Designing an antibody Fv against archaeal ribosomal protein eL14

The target is large ribosomal subunit protein eL14, from Archaea.

Target sequence: MVMEVGRVCIKIAGHEAGRRCVIVEQLDNNFVVVSGVGVKRRRCNIAHLEPTDKKIDIQRGASDEEVRRALEAAGLS

Starting Fv, with heavy chain (HC) and light chain (LC) each numbered sequentially: VH: QVQLVQSGAEVKKPGSSVKVSCKASGGTFNEAIIIWVRQAPGQGLEWMGRIFIAFGLTNYAQKFQGRVTITADKSTTTAYMELSSLRSEDTAVYYCARMTYVDDDSYNYDWGQGTLVTVSS VL: DIQMTQSPSTLSASVGDRVTITCRASQSIEDDLAWYQQKPGKAPKLLIYKADNLQSGVPSRFSGSGSGTEFTLTISSLQPDDFATYYCQQLFSRSLTFGQGTKLEIK

A model of the two together, with the target as the first chain:
Amino acid sequence: MVMEVGRVCIKIAGHEAGRRCVIVEQLDNNFVVVSGVGVKRRRCNIAHLEPTDKKIDIQRGASDEEVRRALEAAGLS
Amino acid sequence: QVQLVQSGAEVKKPGSSVKVSCKASGGTFNEAIIIWVRQAPGQGLEWMGRIFIAFGLTNYAQKFQGRVTITADKSTTTAYMELSSLRSEDTAVYYCARMTYVDDDSYNYDWGQGTLVTVSS
Amino acid sequence: DIQMTQSPSTLSASVGDRVTITCRASQSIEDDLAWYQQKPGKAPKLLIYKADNLQSGVPSRFSGSGSGTEFTLTISSLQPDDFATYYCQQLFSRSLTFGQGTKLEIK
Repeated sequence: MVMEVGRVCIKIAGHEAGRRCVIVEQLDNNFVVVSGVGVKRRRCNIAHLEPTDKKIDIQRGASDEEVRRALEAAGLS
Repeated sequence: QVQLVQSGAEVKKPGSSVKVSCKASGGTFNEAIIIWVRQAPGQGLEWMGRIFIAFGLTNYAQKFQGRVTITADKSTTTAYMELSSLRSEDTAVYYCARMTYVDDDSYNYDWGQGTLVTVSS
Repeated sequence: DIQMTQSPSTLSASVGDRVTITCRASQSIEDDLAWYQQKPGKAPKLLIYKADNLQSGVPSRFSGSGSGTEFTLTISSLQPDDFATYYCQQLFSRSLTFGQGTKLEIK
């Protein structure tokens, strides 16, 4: 599944559109939880995300700080 | 100083295409989001599509899917909107607007001056 | 697509009046709504973003409120410069739908 924990996405809807985020939790077929630098942690409709080919190594439910560090380490922040 | 300058007015025949340019002044083009909006005479604003320049991603309004192409050239800091298979109801003023983030929760919009496209036989 | 419906379509008012314009969304858009002012022959100007945030340089007599499906733009004391057409726009989905507009005319 492309929409999996650690998948780097671009928000393509809402006031944060154009910012990178990472899926930190899968909720169901339509919703995930995302977090990113400049993207507040929240439940997000997968239709509002564009997945990238990048995946970072994080555990389900990773903290915002863990996500930030992983994105910075990957040069994606 | 940040400004968007659009190409000049055009008169087109039905069935042809038009390509409107939107030249940005300022250093935020590569990270910008450009939207395209049109307004037929006496009518309201109609969103056509947008481009996320950093990623080359586009979203188009369903009404224009298949007829509109939005592109950007980072080297000339110019965005383009091309509308094909023109009809008389495509007569409108076409606007570009650039959105840039000011901080985490705020942003700014700069609008071009508009480009009148007239489609007549 | 999310439909945005403004009311009224036309509003006549006098200088000094308090004016309220309503925008309704066909489904919840949370607070992802903007208000624009447009004068004849000119590009739209952003007034309010994220439902209730006043854009820099916009007079404080303008305010926005609402969330979910119902939103309002209020002008507390109408000035001559405020006679224009006003549009709402949702930014919640991938399609950035405008309302049909409200023309504010001098009475």

All structures and binding effects described here are computed, not measured.

Round 1 combines HC F55Y with LC S93E, and the interaction is predicted to be essentially undisturbed. In CDR-H2, F55 lies against target I10 and R20. Tyrosine keeps I10 and trades R20 for a hydrogen bond to the target's G18 backbone, while HC L57 loses touch with I10. LC 93 stays peripheral with either side chain. Gains and losses may cancel, and the starting design remains the incumbent, the design to beat.

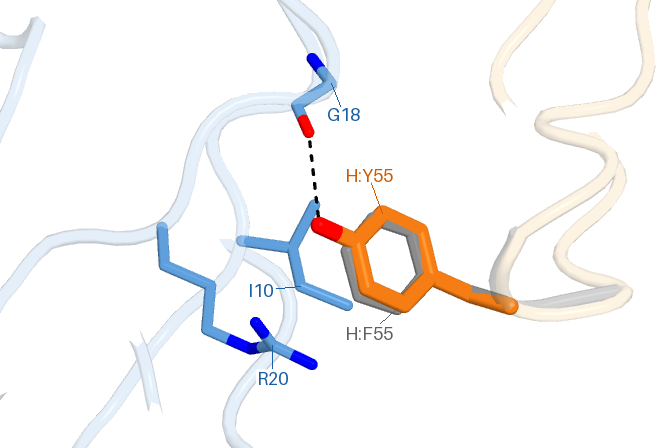
HC F55Y near target I10, G18 and R20, with the old side chain gray, the new one orange and target residues blue. Only one of the repeated predictions is pictured each time, with dashes for its possible hydrogen bonds; the discussion ignores those that don't recur across predictions.

In round 2, LC F92L is a large predicted loss for binding. This CDR-L3 phenylalanine rests against target H48. Leucine gives up that contact and makes a backbone hydrogen bond with target G14, and the salt bridge from HC D105 to target K40 disappears. A flat aromatic ring probably suits the histidine better than a branched side chain does.

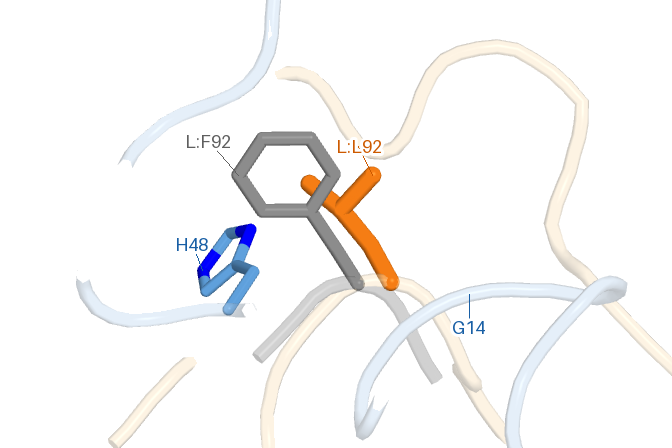
LC F92L with target G14 and H48.

Round 3 tries HC L57D/N59Y, which the prediction leaves binding the target far less tightly. Originally, L57 packs against target I10 and E50, and N59 just grazes target I12. The variant cannot be placed reliably, so its contacts are unknown. Aspartate near E50 could cause repulsion, but the two CDR-H2 mutations cannot be judged separately.

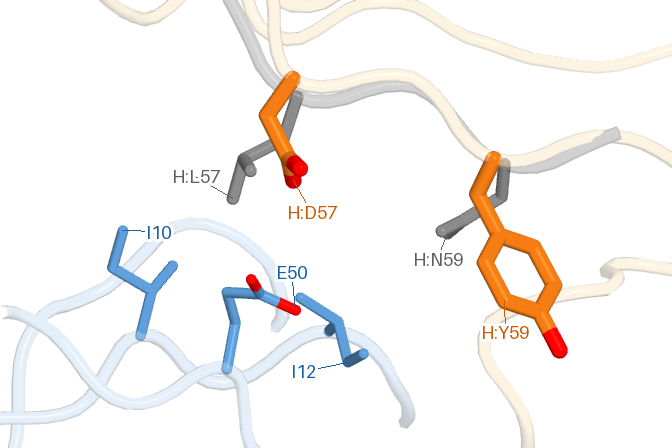
HC L57D/N59Y laid onto the earlier pose, with target I10, I12 and E50.

Round 4's LC E30Y variant is predicted to bind the target worse. The CDR-L1 glutamate forms a salt bridge with target R42. With tyrosine, the Fv docks differently, and the new side chain hydrogen-bonds to target N30 and leans on target F31. These contacts apparently do not make up for the charge pair and the original docking.

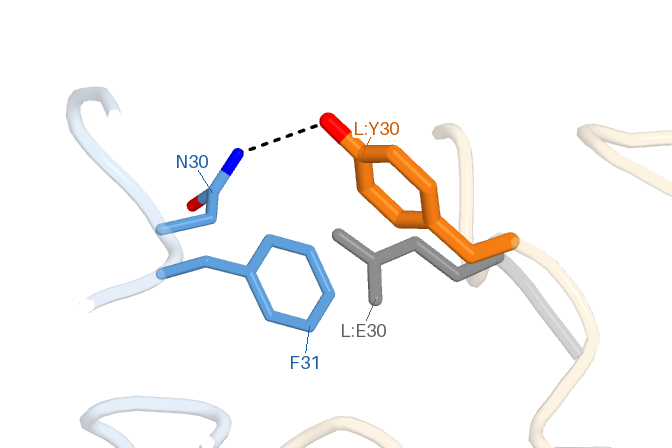
LC E30Y with target N30 and F31, the old binder laid onto the new pose.

Round 5 brings HC F55Y/Y101P, which lowers predicted affinity. Y101, in CDR-H3, hydrogen-bonds to the backbone of target H15 and A17 and packs against H15, E16 and R19. Proline, which cannot donate a hydrogen bond, keeps no stable contact, although HC Y107 steps in at A17 and R19. LC D32 also loses a hydrogen bond to H15, and HC L57 leaves target I10. Y55 again holds I10 without R20. Since F55Y was tolerated in round 1, proline is the likelier cause.

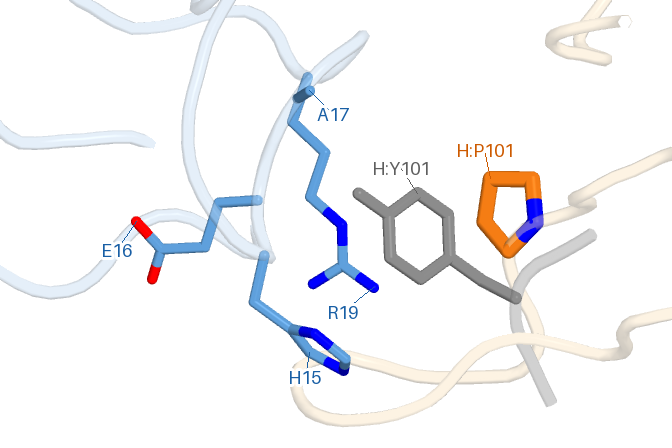
HC Y101P with target H15, E16, A17 and R19.

In round 6, HC I33L with LC K50L looks, by computation, like a much worse binder than the incumbent. I33, in CDR-H1, only brushes target A17 and G18. K50, in CDR-L2, packs against and hydrogen-bonds to target H15, while sitting near the like charge of target K40. No dependable pose emerges for the variant, so contacts cannot say which leucine matters.

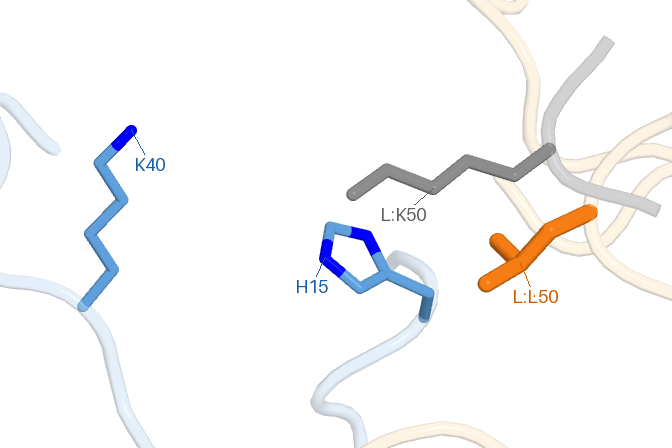
LC K50L with target H15 and K40.

In round 7, due to HC D105W and LC K50S, the modelled interaction is undermined. Tryptophan forfeits the CDR-H3 salt bridge to target K40 and merely skims target R19. The short serine hardly reaches target H15, and HC Y101 stops packing there too. Either the missing charge pair or the thinner cover on H15 could be responsible.

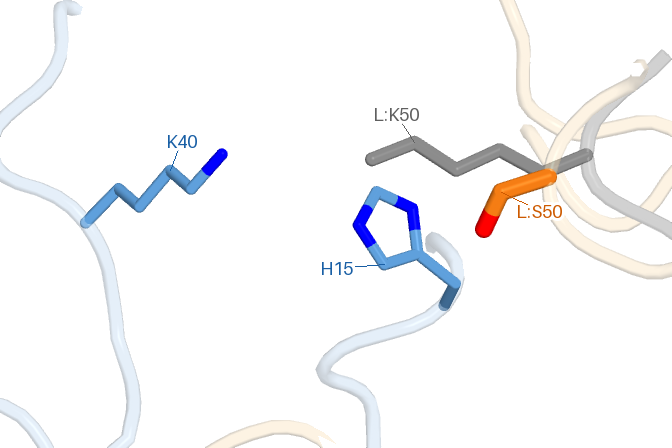
LC K50S with target H15 and K40.

Round 8's HC I33W is a loss for predicted binding. Where isoleucine made only slight contact, tryptophan packs against target I12 and hydrogen-bonds to its backbone, but in a different pose. The bulky ring may not fit the original arrangement. More contact at one residue need not mean a better interface.

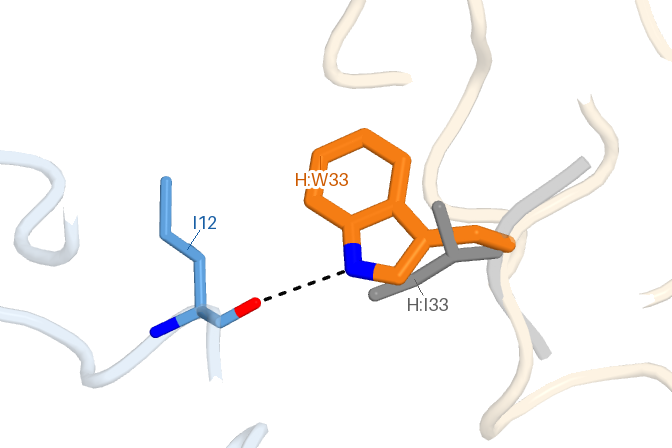
HC I33W with target I12, the old binder laid onto the new pose.

Round 9 tests LC K50Q, which is expected to leave the Fv binding about as tightly. Glutamine still packs against target H15, dropping both the hydrogen bond and the positive charge near target K40. Those effects may offset each other. The incumbent keeps its lysine, though the charge seems dispensable.

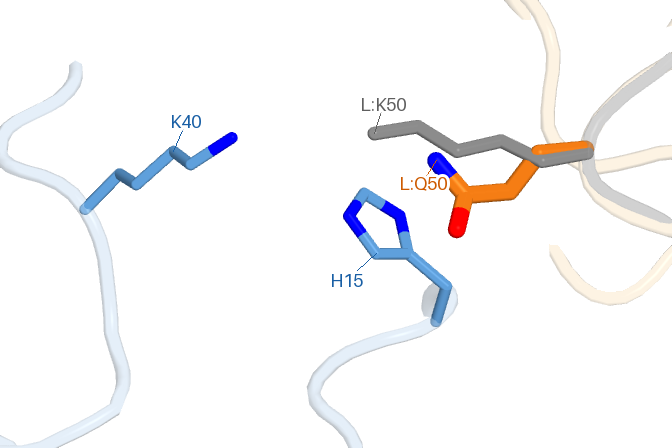
LC K50Q with target H15 and K40.

Round 10's LC E30W/K50Q variant binds the target far worse in the prediction. Tryptophan abandons target R42 for target F31, the pose shifts, and Q50 no longer holds target H15. LC R94 gains hydrogen bonds to the backbone of target A47 and L49, but HC F55, L57 and Y101 each lose contact. As K50Q alone was neutral, suspicion falls on E30W, echoing round 4.

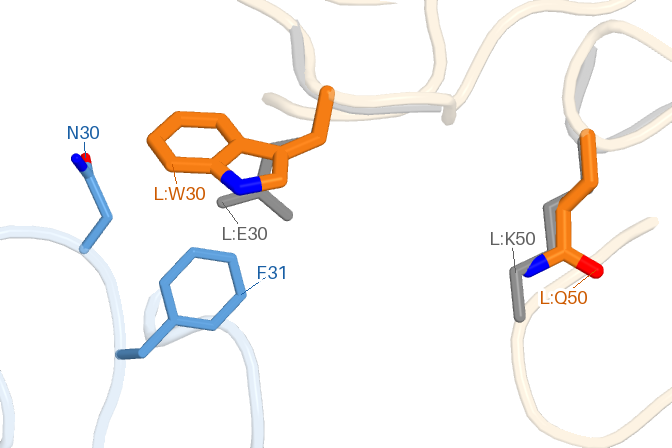
LC E30W/K50Q with target N30 and F31, the old binder laid onto the new pose.

Round 11 introduces HC R50K/F52Q, and computed affinity falls sharply. In CDR-H2, R50 hydrogen-bonds to the target's I12 backbone, while F52 covers I12, A17 and G18. Lysine finds no lasting partner, and glutamine makes only glancing contact. The pose shifts, and HC Y101 moves toward target A13 and G14, losing its backbone hydrogen bonds. Arginine's reach and phenylalanine's nonpolar face may both help seat this target loop.

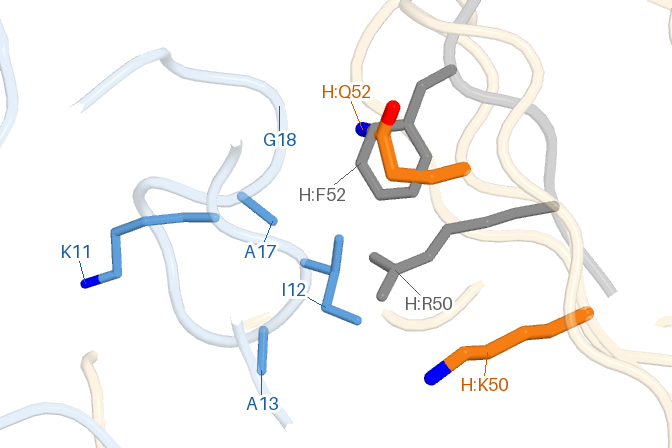
HC R50K/F52Q with target K11, I12, A13, A17 and G18.

In round 12, the LC L91I variant looks like a better binder than the incumbent in the model. This CDR-L3 position keeps its backbone hydrogen bond with target G14, and isoleucine adds packing against G14 and H15. Branching closer to the backbone probably puts its bulk where glycine leaves room. L91I is carried forward as the new incumbent.

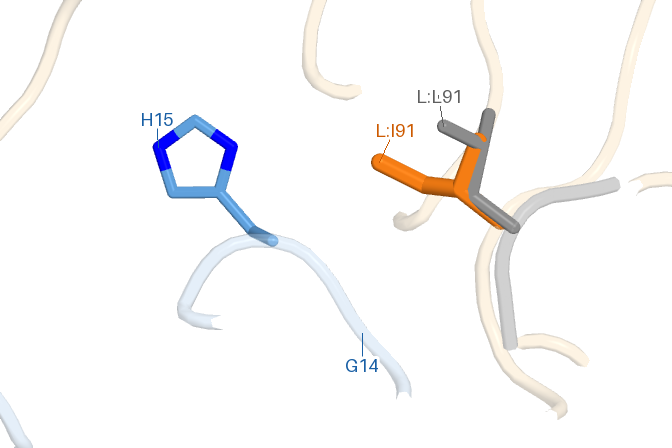
LC L91I with target G14 and H15.

In round 13, due to HC D104I and LC D32E, the predicted interaction is reinforced. Isoleucine retains the CDR-H3 backbone hydrogen bond to target R19, which needs no acidic side chain, and adds packing on target G38. In the incumbent, CDR-L1's D32 bonds only to the backbone of target H15. The longer glutamate also bonds to the histidine side chain and packs against G14 and H15. Both mutations plausibly improve the fit, but neither is tested alone. Both join L91I in the incumbent.

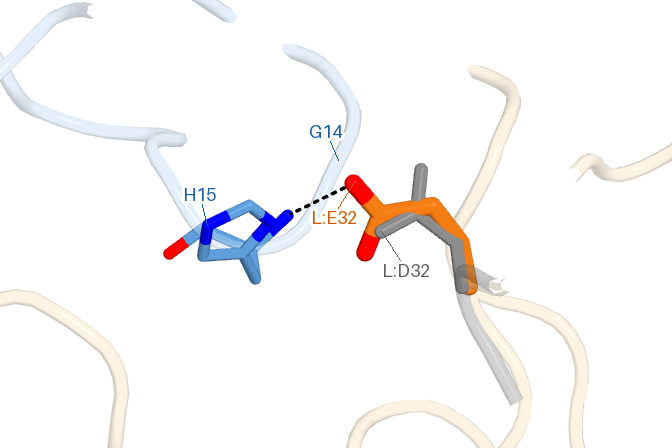
LC D32E with target G14 and H15.

Round 14's LC F92P is a heavy loss for modelled binding. Phenylalanine's packing on target H48 gives way to faint contacts with target A13, G14 and H48. Proline also constrains the backbone, but the similar result with leucine suggests that the missing aromatic ring matters.

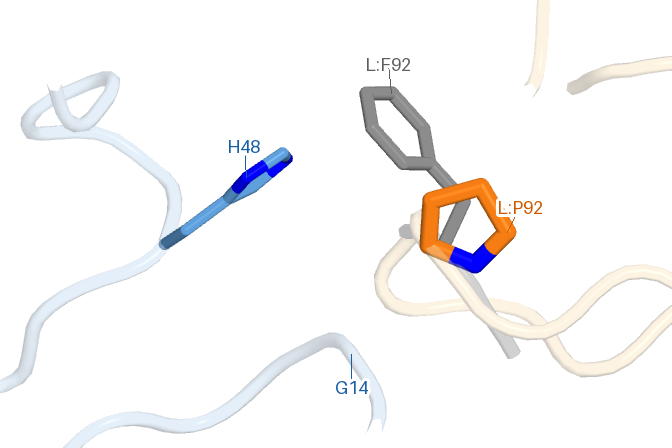
LC F92P with target G14 and H48.

Round 15 tries HC F52Q/N59K, predicted to leave the Fv binding much less tightly. The pose changes: Q52 leaves target I12, A17 and G18 and only grazes I10 and E50, while K59 loses asparagine's light touch on I12. Both variants containing F52Q fare badly, which implicates the lost ring without isolating it.

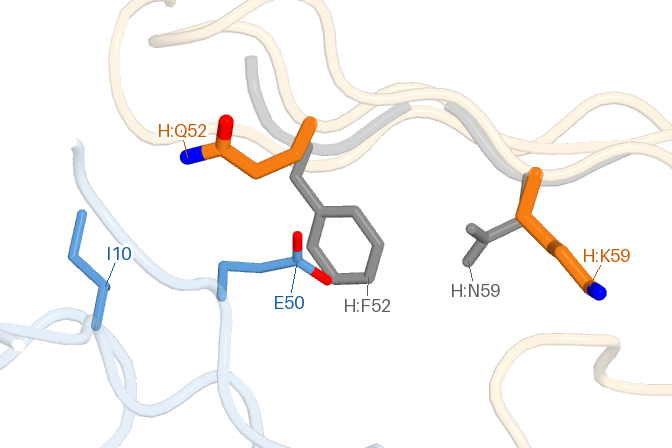
HC F52Q/N59K with target I10 and E50, the old binder laid onto the new pose.

Round 16's HC L57T variant is computed to bind the target far worse. Leucine in the incumbent packs against target E50, and so does threonine, so the contacts do not explain the drop. Together with round 3, it hints that a short, polar side chain is unsuitable here.

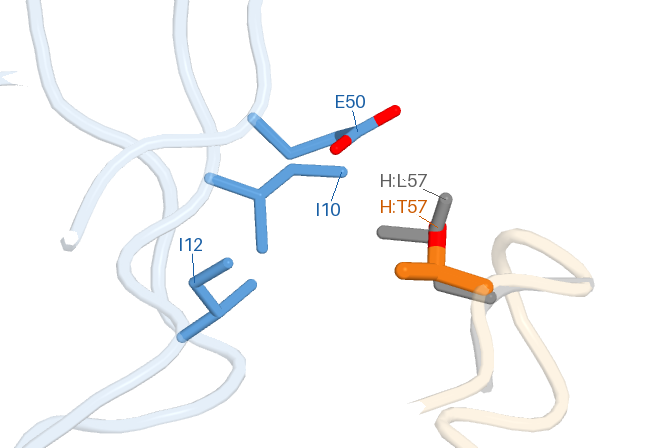
HC L57T with target I10, I12 and E50.

The best design overall comes from round 13 and carries HC D104I and LC D32E/L91I. It has a confidently modelled interface and is predicted to bind better than the start.

Final sequence: VH: QVQLVQSGAEVKKPGSSVKVSCKASGGTFNEAIIIWVRQAPGQGLEWMGRIFIAFGLTNYAQKFQGRVTITADKSTTTAYMELSSLRSEDTAVYYCARMTYVDIDSYNYDWGQGTLVTVSS VL: DIQMTQSPSTLSASVGDRVTITCRASQSIEDELAWYQQKPGKAPKLLIYKADNLQSGVPSRFSGSGSGTEFTLTISSLQPDDFATYYCQQIFSRSLTFGQGTKLEIK

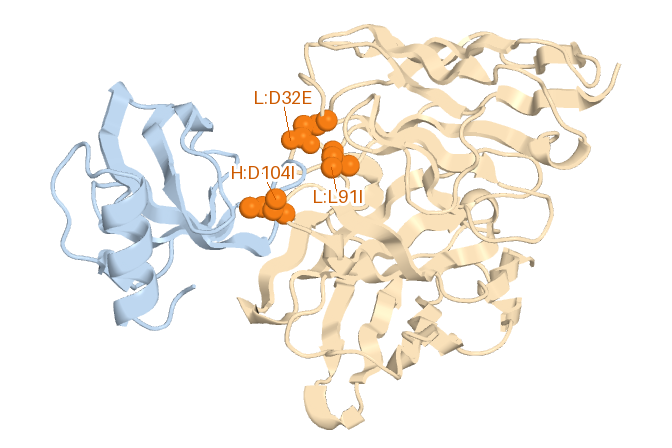
The final complex, with the target pale blue, the binder pale orange and the side chains that differ from the start as orange spheres.

The predictions favor a binder that closely wraps the target's I12 to A17 loop. Around G14 and H15, they favor isoleucine at LC 91 and a long acid at LC 32, the latter alongside isoleucine at HC 104 near target G38. They favor keeping HC R50 and Y101 for hydrogen bonds to the loop's backbone, HC F52 over target I12, A17 and G18, LC F92 against target H48, and leucine at HC 57. Acids at LC 30 and HC 105 suit target R42 and K40, although the evidence for HC 105 and for HC 50, 52 and 101 comes from combined mutations.

There appears to be some freedom for tyrosine at HC 55, glutamate at LC 93 and glutamine at LC 50. The predictions argue against stripping the aromatic rings from HC 52, HC 101 or LC 92, putting short polar residues at HC 57, and adding bulky aromatics at LC 30 or HC 33, where new contacts come with a displaced pose.